The target is a DUF4286 family protein from Alphaproteobacteria.

Target sequence: MIHMVMVDIAPEQEAAFNEWYENVHIPEILACPGWRAATRRLVDEGGPKYAALYEIDGPEVYDTPEFNAIKGFGPFTAFVTNFRRIRLKPIPGRPGDWVVAS

Starting nanobody, numbered sequentially along the chain: QVQLVESGGGLVQPGGSLRLSCVASGFTFPDSDEIVDGWFRQAPGKEREGLSRIDVRDPSYTSYSDSVKGRFTISRDNAKNTVYLQMNSLKPEDTAVYYCARIVFSIRAPEPIEYWGQGTQVTVSS

A model of the two together, with the target as the first chain:
């Protein structure tokens, strides 16, 4: 299952937010049970500016003491806007694997 | 029943000061939710403008728009569940309806939940 969070960040906090996200936030999330991998992307068009994508075992990963001890956006909460959370699961009956060019 | 109630608006001369208050009641949130209180305003014929935000769980974290930075101060009394906007050096262009809002970010929801007060009129005129 993919867990994706999209946000905008106030411009004056952007550099510090990216540093904190990559060096503090992602490592502490990946230490939680069921959080397997993470990557961040700049959104090219239309969306909030940043997307964080995680591979997770399922929605039960939100209910662990380890995850609930993490304070969301930490010192940046008042600077975050346009929050969206999207979860992606496999289409029923389809493998969901990457189809690669031959 | 959740409520946000603003007070403290009115008529003031240019260069004057006002302090707005917003009392929140009836809210209950899981510890994992992020909660932001904010002040917004809307002048006639203009779109609603965000002015300032404060982290409800740690009120030392605040943000301001460029239009009010240095003149307005957001603060919060957690014991009274009240957020304040101290407005100094008021100008005629600050004339608007001022709204408090509570914005809840939950990892379990796809979008934030927004709660709005009714608004209070601030008029800056000689």
């Amino acid at each position: 299952m993919i867990h994706m969070v999209m946000v905008d960040i106030a411009p004056e906090q952007e550099a510090a937010f990216n540093e904190w996200y990559e060096n503090v936030h992602i490592p502490e999330i990946l230490a939680c049970p069921g959080w397997r991998a993470a990557t961040r992307r700049l959104v090219d068009e239309g969306g909030p500016k940043y997307a964080a994508l995680y591979e997770i075992d399922g929605p039960e990963v939100y209910d662990t003491p380890e995850f609930n001890a993490i304070k969301g956006f930490g010192p940046f909460t008042a600077f975050v806007t346009n929050f969206r959370r999207i979860r992606l699961k496999p289409i029923p009956g389809r493998p969901g694997d990457w189809v690669v060019a031959s | 029943q959740v409520q946000l109630v603003e007070s403290g608006g009115g008529l003031v001369q240019p260069g004057g000061s006002l302090r707005l208050s917003c009392v929140a009641s009836g809210f209950t949130f899981p510890d994992s939710d992020e909660i932001v209180d904010g002040w917004f305003r809307q002048a006639p014929g203009k779109e609603r403008e965000g002015l300032s935000r404060i982290d409800v769980r740690d009120p030392s974290y605040t943000s301001y728009s460029d239009s009010v930075k240095g003149r307005f101060t957001i603060s919060r009394d957690n014991a009274k569940n009240t957020v304040y906007l101290q407005m100094n050096s008021l100008k005629p262009e600050d004339t608007a309806v001022y709204y408090c809002a509570r914005i809840v970010f939950s990892i379990r929801a796809p979008e934030p939940i927004e709660y709005w007060g009714q608004g209070t009129q601030v008029t800056v005129s000689s």

Every structure and outcome here is a computed prediction, not a laboratory measurement.

## Step 1: E34D

Binder Glu34, in CDR1, hydrogen-bonds to the target's Thr77 and Gly72 backbone. Does E34D make the association less stable?

Prediction: No, it becomes more stable, and this variant becomes the parent sequence. Asp34 lies against target Gly72, Phe73 and Thr77, and its shorter side chain may suit a new hydrogen bond to the Phe73 backbone.

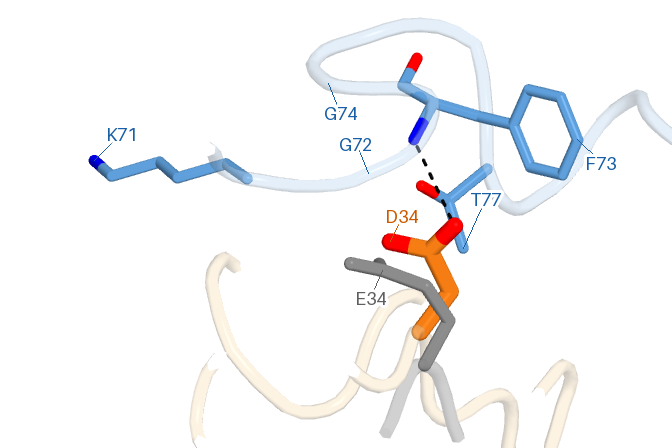
E34D is shown with the old side chain gray, the new one orange, and target residues, including Gly72, Phe73 and Thr77, blue. Each close-up shows one of several predicted models, with close polar atoms joined by dashes; the text goes by what most predictions agree on, which may be fewer bonds.

## Step 2: I35P

Binder Ile35 only grazes target Thr77. Would you expect I35P to help engagement?

Prediction: No, engagement seems unaffected, and the parent sequence stays. Proline is equally peripheral, although binder Val36 gains contact with target Ala78.

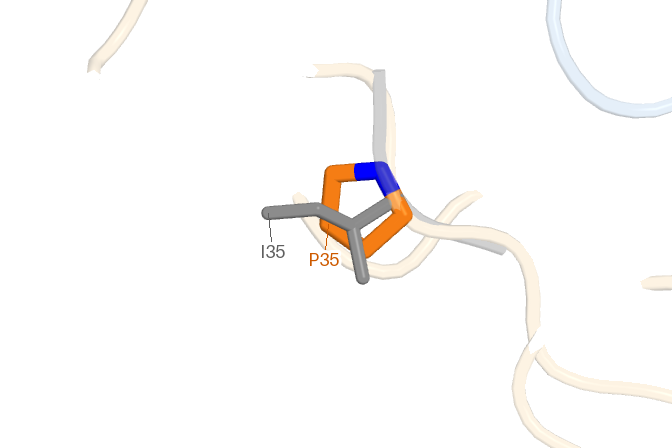
I35P is shown, with no target residue close enough to draw.

## Step 3: S32T+P112Y

Binder Ser32 hydrogen-bonds to target Asn68, and CDR3's Pro112 rests on target Phe83. How does S32T+P112Y affect the thermodynamic favourability of binding?

Prediction: It is about the same, so neither replacement is kept. Tyr112 adds a backbone hydrogen bond with target Phe83, but binder positions 32 and 108 lose hydrogen bonds, perhaps cancelling the gain.

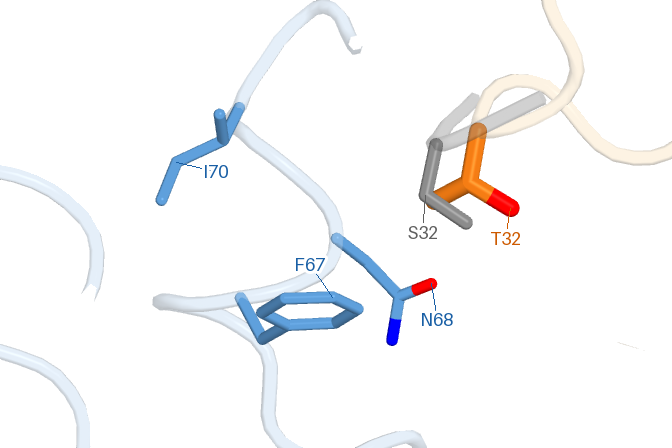
S32T is shown beside target Phe67, Asn68 and Ile70.

## Step 4: F105I+R108F+E111G+P112A

In CDR3, Phe105 touches target Phe73, Val80 and Phe83, while Arg108 bonds to target Tyr62, Asp63 and Arg85. Binder Pro112 meets target Phe83, which binder Glu111 grazes. What does F105I+R108F+E111G+P112A do to complex formation?

Prediction: It is favoured, and all four replacements enter the parent sequence. Ile105 retains target Phe73 and Phe83, while Phe108 retains only target Tyr62. Contacts are mostly lost, so they do not explain the gain.

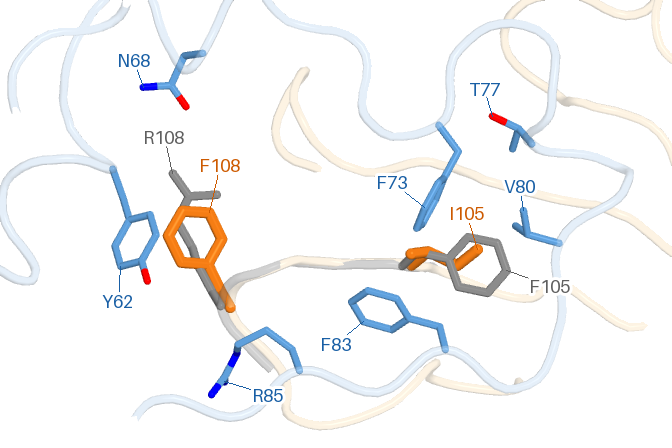
F105I+R108F is shown with target Tyr62, Phe73 and Phe83.

## Step 5: D34I+V36Q+T62I+I105L

Binder Asp34 and Val36 touch target Thr77, binder Thr62 skims target Phe79, and binder Ile105 meets target Phe73 and Phe83. Does D34I+V36Q+T62I+I105L make the association less stable?

Prediction: Yes, far less stable, and the parent sequence stands. No reliable bound arrangement emerges, so the cause cannot be traced.

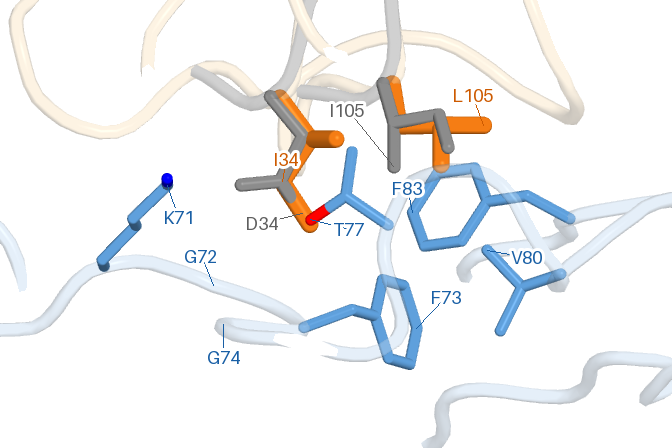
D34I+I105L is laid onto the earlier design's pose, near target Phe73, Thr77 and Phe83.

## Step 6: R53L+D58Y+Y61I+S106Y

Binder Tyr61 rests on target Pro75. The binder's Arg53 and Ser106 touch the target lightly, and its Asp58 has no consistent contact. Would you expect R53L+D58Y+Y61I+S106Y to help engagement?

Prediction: No, it should greatly hinder engagement, and the set is dropped. The binder cannot be placed with confidence, and no single replacement can be blamed.

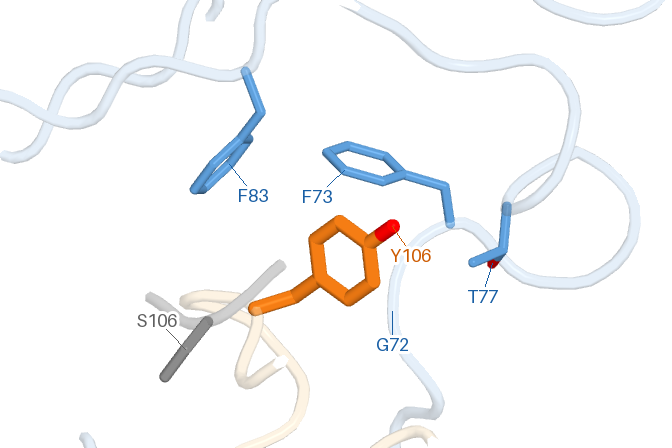
S106Y is shown with target Gly72, Phe73, Thr77 and Phe83.

## Step 7: D34E+I105F+F108R+G111R

Binder Asp34 and Ile105 both contact target Phe73, binder Phe108 touches target Tyr62, and binder Gly111 brushes target Phe83 and Arg84. How does D34E+I105F+F108R+G111R affect the favourability of binding?

Prediction: It is essentially unaffected, and the parent sequence stays. Arg108 regains its salt bridge with target Asp63, but Glu34 lacks the bond to target Phe73, and Arg111 puts positive charge near target Arg84. These effects may offset one another.

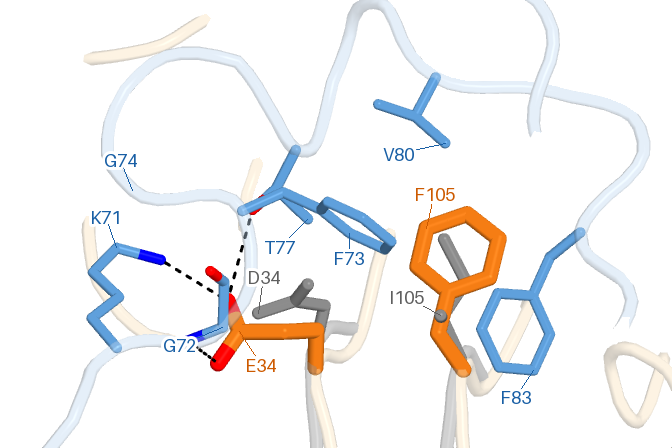
D34E+I105F is shown with target Gly72, Phe73, Thr77 and Phe83.

## Step 8: D34Y+D55Q+R57Y+F108N

Binder Asp34 and Asp55 touch target Thr77, binder Arg57 grazes target Lys71, and binder Phe108 meets target Tyr62. What does D34Y+D55Q+R57Y+F108N do to complex formation?

Prediction: It is strongly disfavoured, and the set is discarded. New hydrogen bonds form, but Tyr34 lacks the one to target Phe73, and Asn108 leaves target Tyr62. Those losses, or the removal of two negative charges, may contribute.

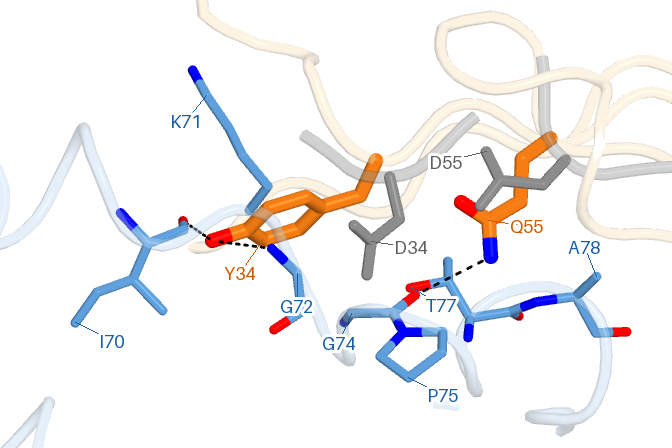
D34Y+D55Q is shown with target Ile70, Gly72, Gly74 and Thr77.

## Step 9: I107F

Binder Ile107 nestles against target His3, Tyr62 and Phe67. Does I107F make the association less stable?

Prediction: Yes, it becomes less stable, so Ile107 stays. The ring reaches target Val5, Gly72, Phe73 and Phe83 but leaves His3 and Tyr62, suggesting that fit matters more here than added contact.

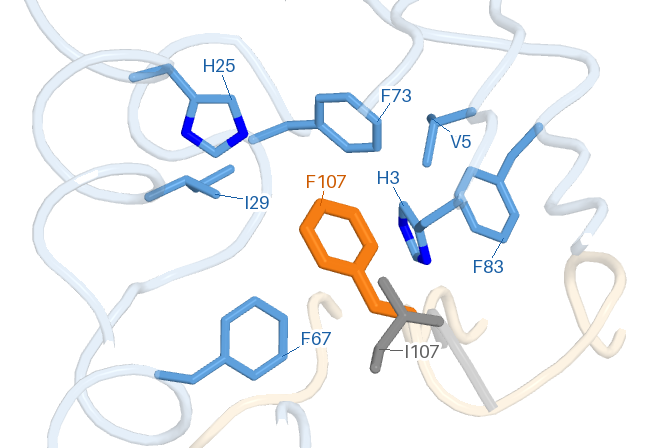
I107F is shown among target His3, Val5, Phe67, Phe73 and Phe83.

## Step 10: D34L

Binder Asp34 hydrogen-bonds to the backbone of target Phe73. Would you expect D34L to help engagement?

Prediction: No, it should hinder engagement, and Asp34 is retained. Leucine touches the same loop, but its side chain cannot hydrogen-bond, a likely reason for the decline. Binder Ile105 also loses contact with target Phe73.

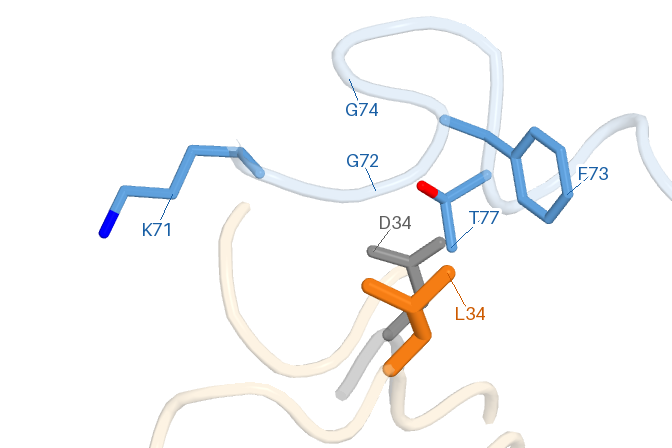
D34L is shown beside target Gly72, Phe73 and Thr77.

## Step 11: R57P

Binder Arg57, in CDR2, makes glancing contact with target Lys71. How does R57P affect the favourability of binding?

Prediction: It goes down, so Arg57 stays. The contacts change little and do not explain this, though proline may constrain CDR2 unhelpfully.

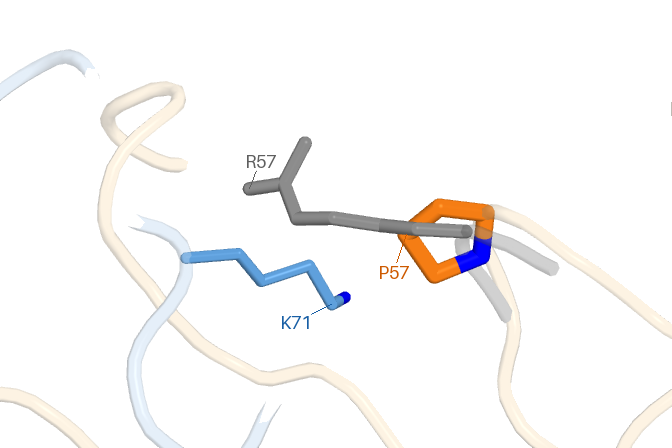
R57P is shown near target Lys71.

## Step 12: I54E+D55Y+Y61S+A109W

Binder Asp55 and Tyr61 rest on target Thr77 and Pro75 respectively, while binder Ile54 and Ala109 hardly reach the target. What does I54E+D55Y+Y61S+A109W do to complex formation?

Prediction: It is disfavoured, and the parent sequence stands. Ser61 gains hydrogen bonds to the target backbone, but binder Asp34 loses its hold on target Gly72, Phe73 and Thr77, which may cost more.

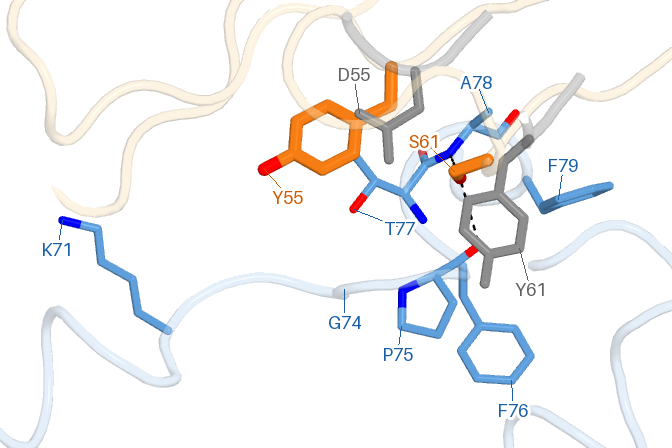
D55Y+Y61S is shown with target Pro75, Thr77 and Ala78.

## Step 13: D55I

Binder Asp55 lies against target Thr77. Does D55I make the association less stable?

Prediction: Yes, much less stable, so Asp55 stays. Isoleucine touches target Pro75 and Ala78 as well as Thr77, so lost packing is no explanation. Aspartate's charge or its influence on CDR2's shape may matter.

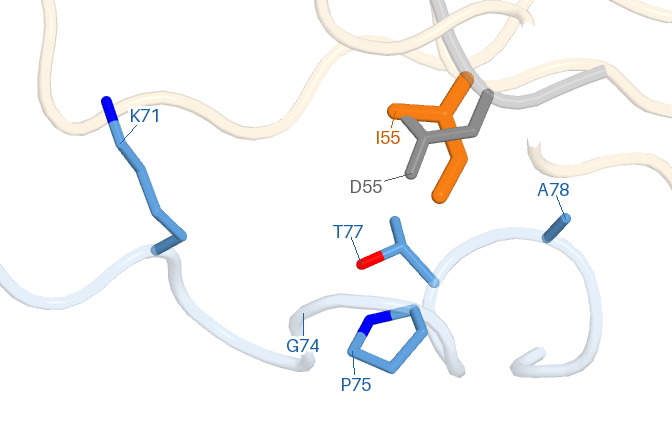
D55I is shown beside target Pro75, Thr77 and Ala78.

## Step 14: F108R+G111E

Binder Phe108 touches target Tyr62, and binder Gly111 skims target Phe83 and Arg84. Would you expect F108R+G111E to help engagement?

Prediction: Yes, it should help, and both starting residues return to the parent sequence. Arg108 forms a salt bridge with target Asp63 and hydrogen bonds with target Tyr62, Asn68 and Arg85, while Glu111 remains peripheral. That polar network plausibly contributes, though neither replacement is tested alone.

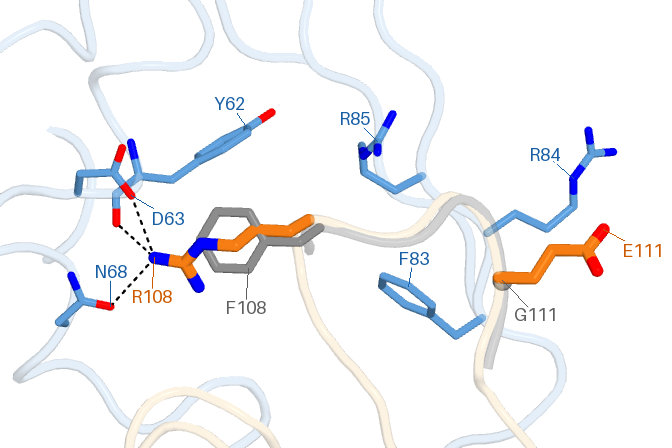
F108R+G111E is shown with target Tyr62, Asp63, Asn68, Arg84 and Arg85.

## Step 15: D34N

Binder Asp34 touches target Gly72 and Thr77 and bonds to the Phe73 backbone. How does D34N affect the favourability of binding?

Prediction: It is about the same, and Asp34 stays. Asparagine keeps the bond to target Phe73 and adds one to the Lys71 backbone, suggesting that length and hydrogen bonding matter more than charge.

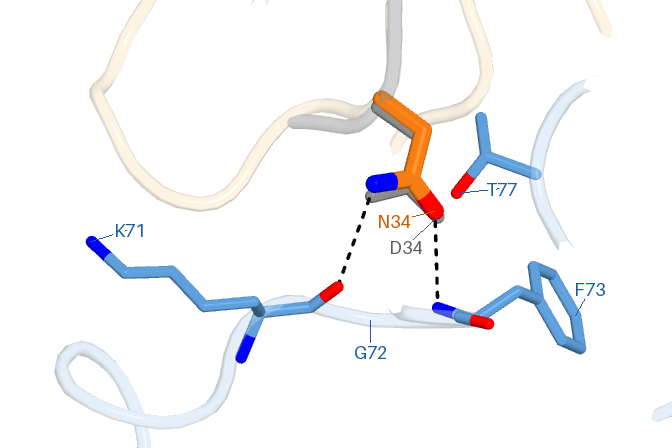
D34N is shown with target Lys71, Gly72, Phe73 and Thr77.

## Step 16: D34Q+I54L+D55Q+I105V

Binder Asp34 and Ile105 contact target Phe73, binder Asp55 meets target Thr77, and binder Ile54 brushes target Ala78. What does D34Q+I54L+D55Q+I105V do to complex formation?

Prediction: It is strongly disfavoured, and the set is dropped. Neither Gln34 nor Val105 holds target Phe73, which may compound the loss of binder Asp55.

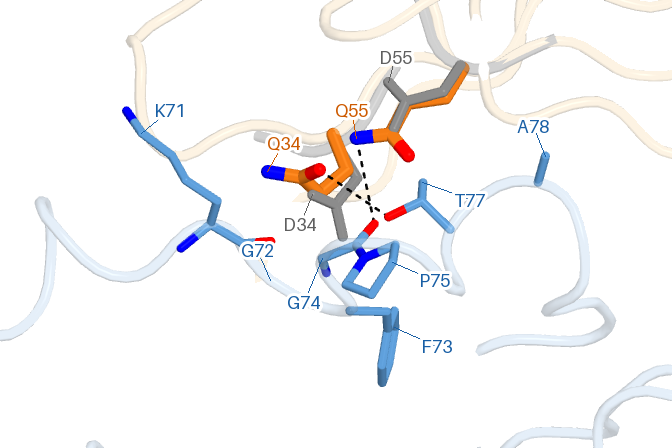
D34Q+D55Q is shown with target Lys71, Phe73, Gly74 and Thr77.

## Step 17: Y61L

Binder Tyr61 leans on target Pro75. Does Y61L make the association less stable?

Prediction: No, stability is about the same, and Tyr61 stays. Leucine covers the same proline, so a nonpolar contact seems sufficient.

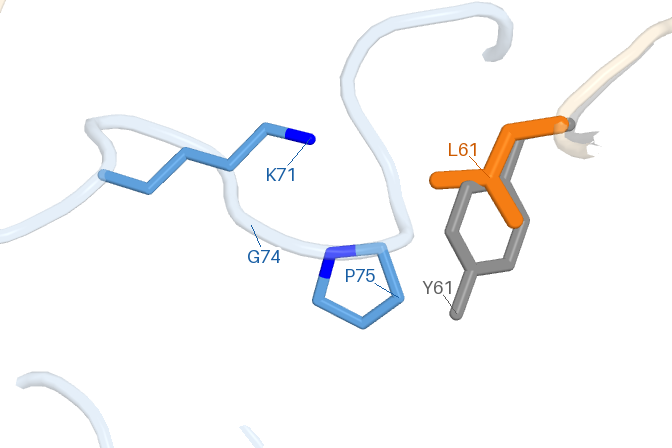
Y61L is shown near target Lys71, Gly74 and Pro75.

## Which design ranks best?

The parent sequence from step 14 differs from the start by E34D+F105I+P112A and is predicted to bind far better.

Final sequence: QVQLVESGGGLVQPGGSLRLSCVASGFTFPDSDDIVDGWFRQAPGKEREGLSRIDVRDPSYTSYSDSVKGRFTISRDNAKNTVYLQMNSLKPEDTAVYYCARIVISIRAPEAIEYWGQGTQVTVSS

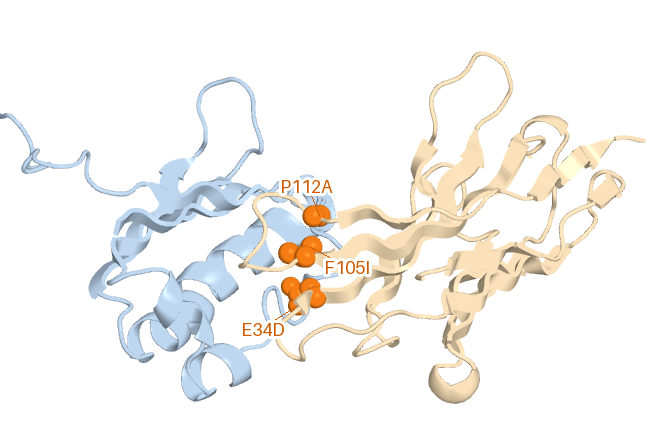
The final complex is shown with the target pale blue, the binder pale orange, and side chains that differ from the start as orange spheres.

## What does this target want from a binder?

Along the target loop from Gly72 to Phe79, the predictions favour a short polar residue at binder position 34, Asp or Asn, that hydrogen-bonds to the target's Phe73 backbone. They also favour binder Asp55 against target Thr77, and accept Tyr or Leu at binder position 61 over target Pro75. Binder Val36 and Ser63 complete this patch.

In CDR3, they favour Ile107 against target His3, Tyr62 and Phe67, and Arg108 paired with target Asp63, although the arginine is tested only alongside other replacements. Binder Ile105, against target Phe73 and Phe83, and binder Ala112 are likewise supported only in combination.

The predictions argue against Leu or the longer Glu at binder position 34, Pro at 57, Phe at 107 and especially Ile at 55. Extra hydrophobic contact alone does not ensure better predicted binding.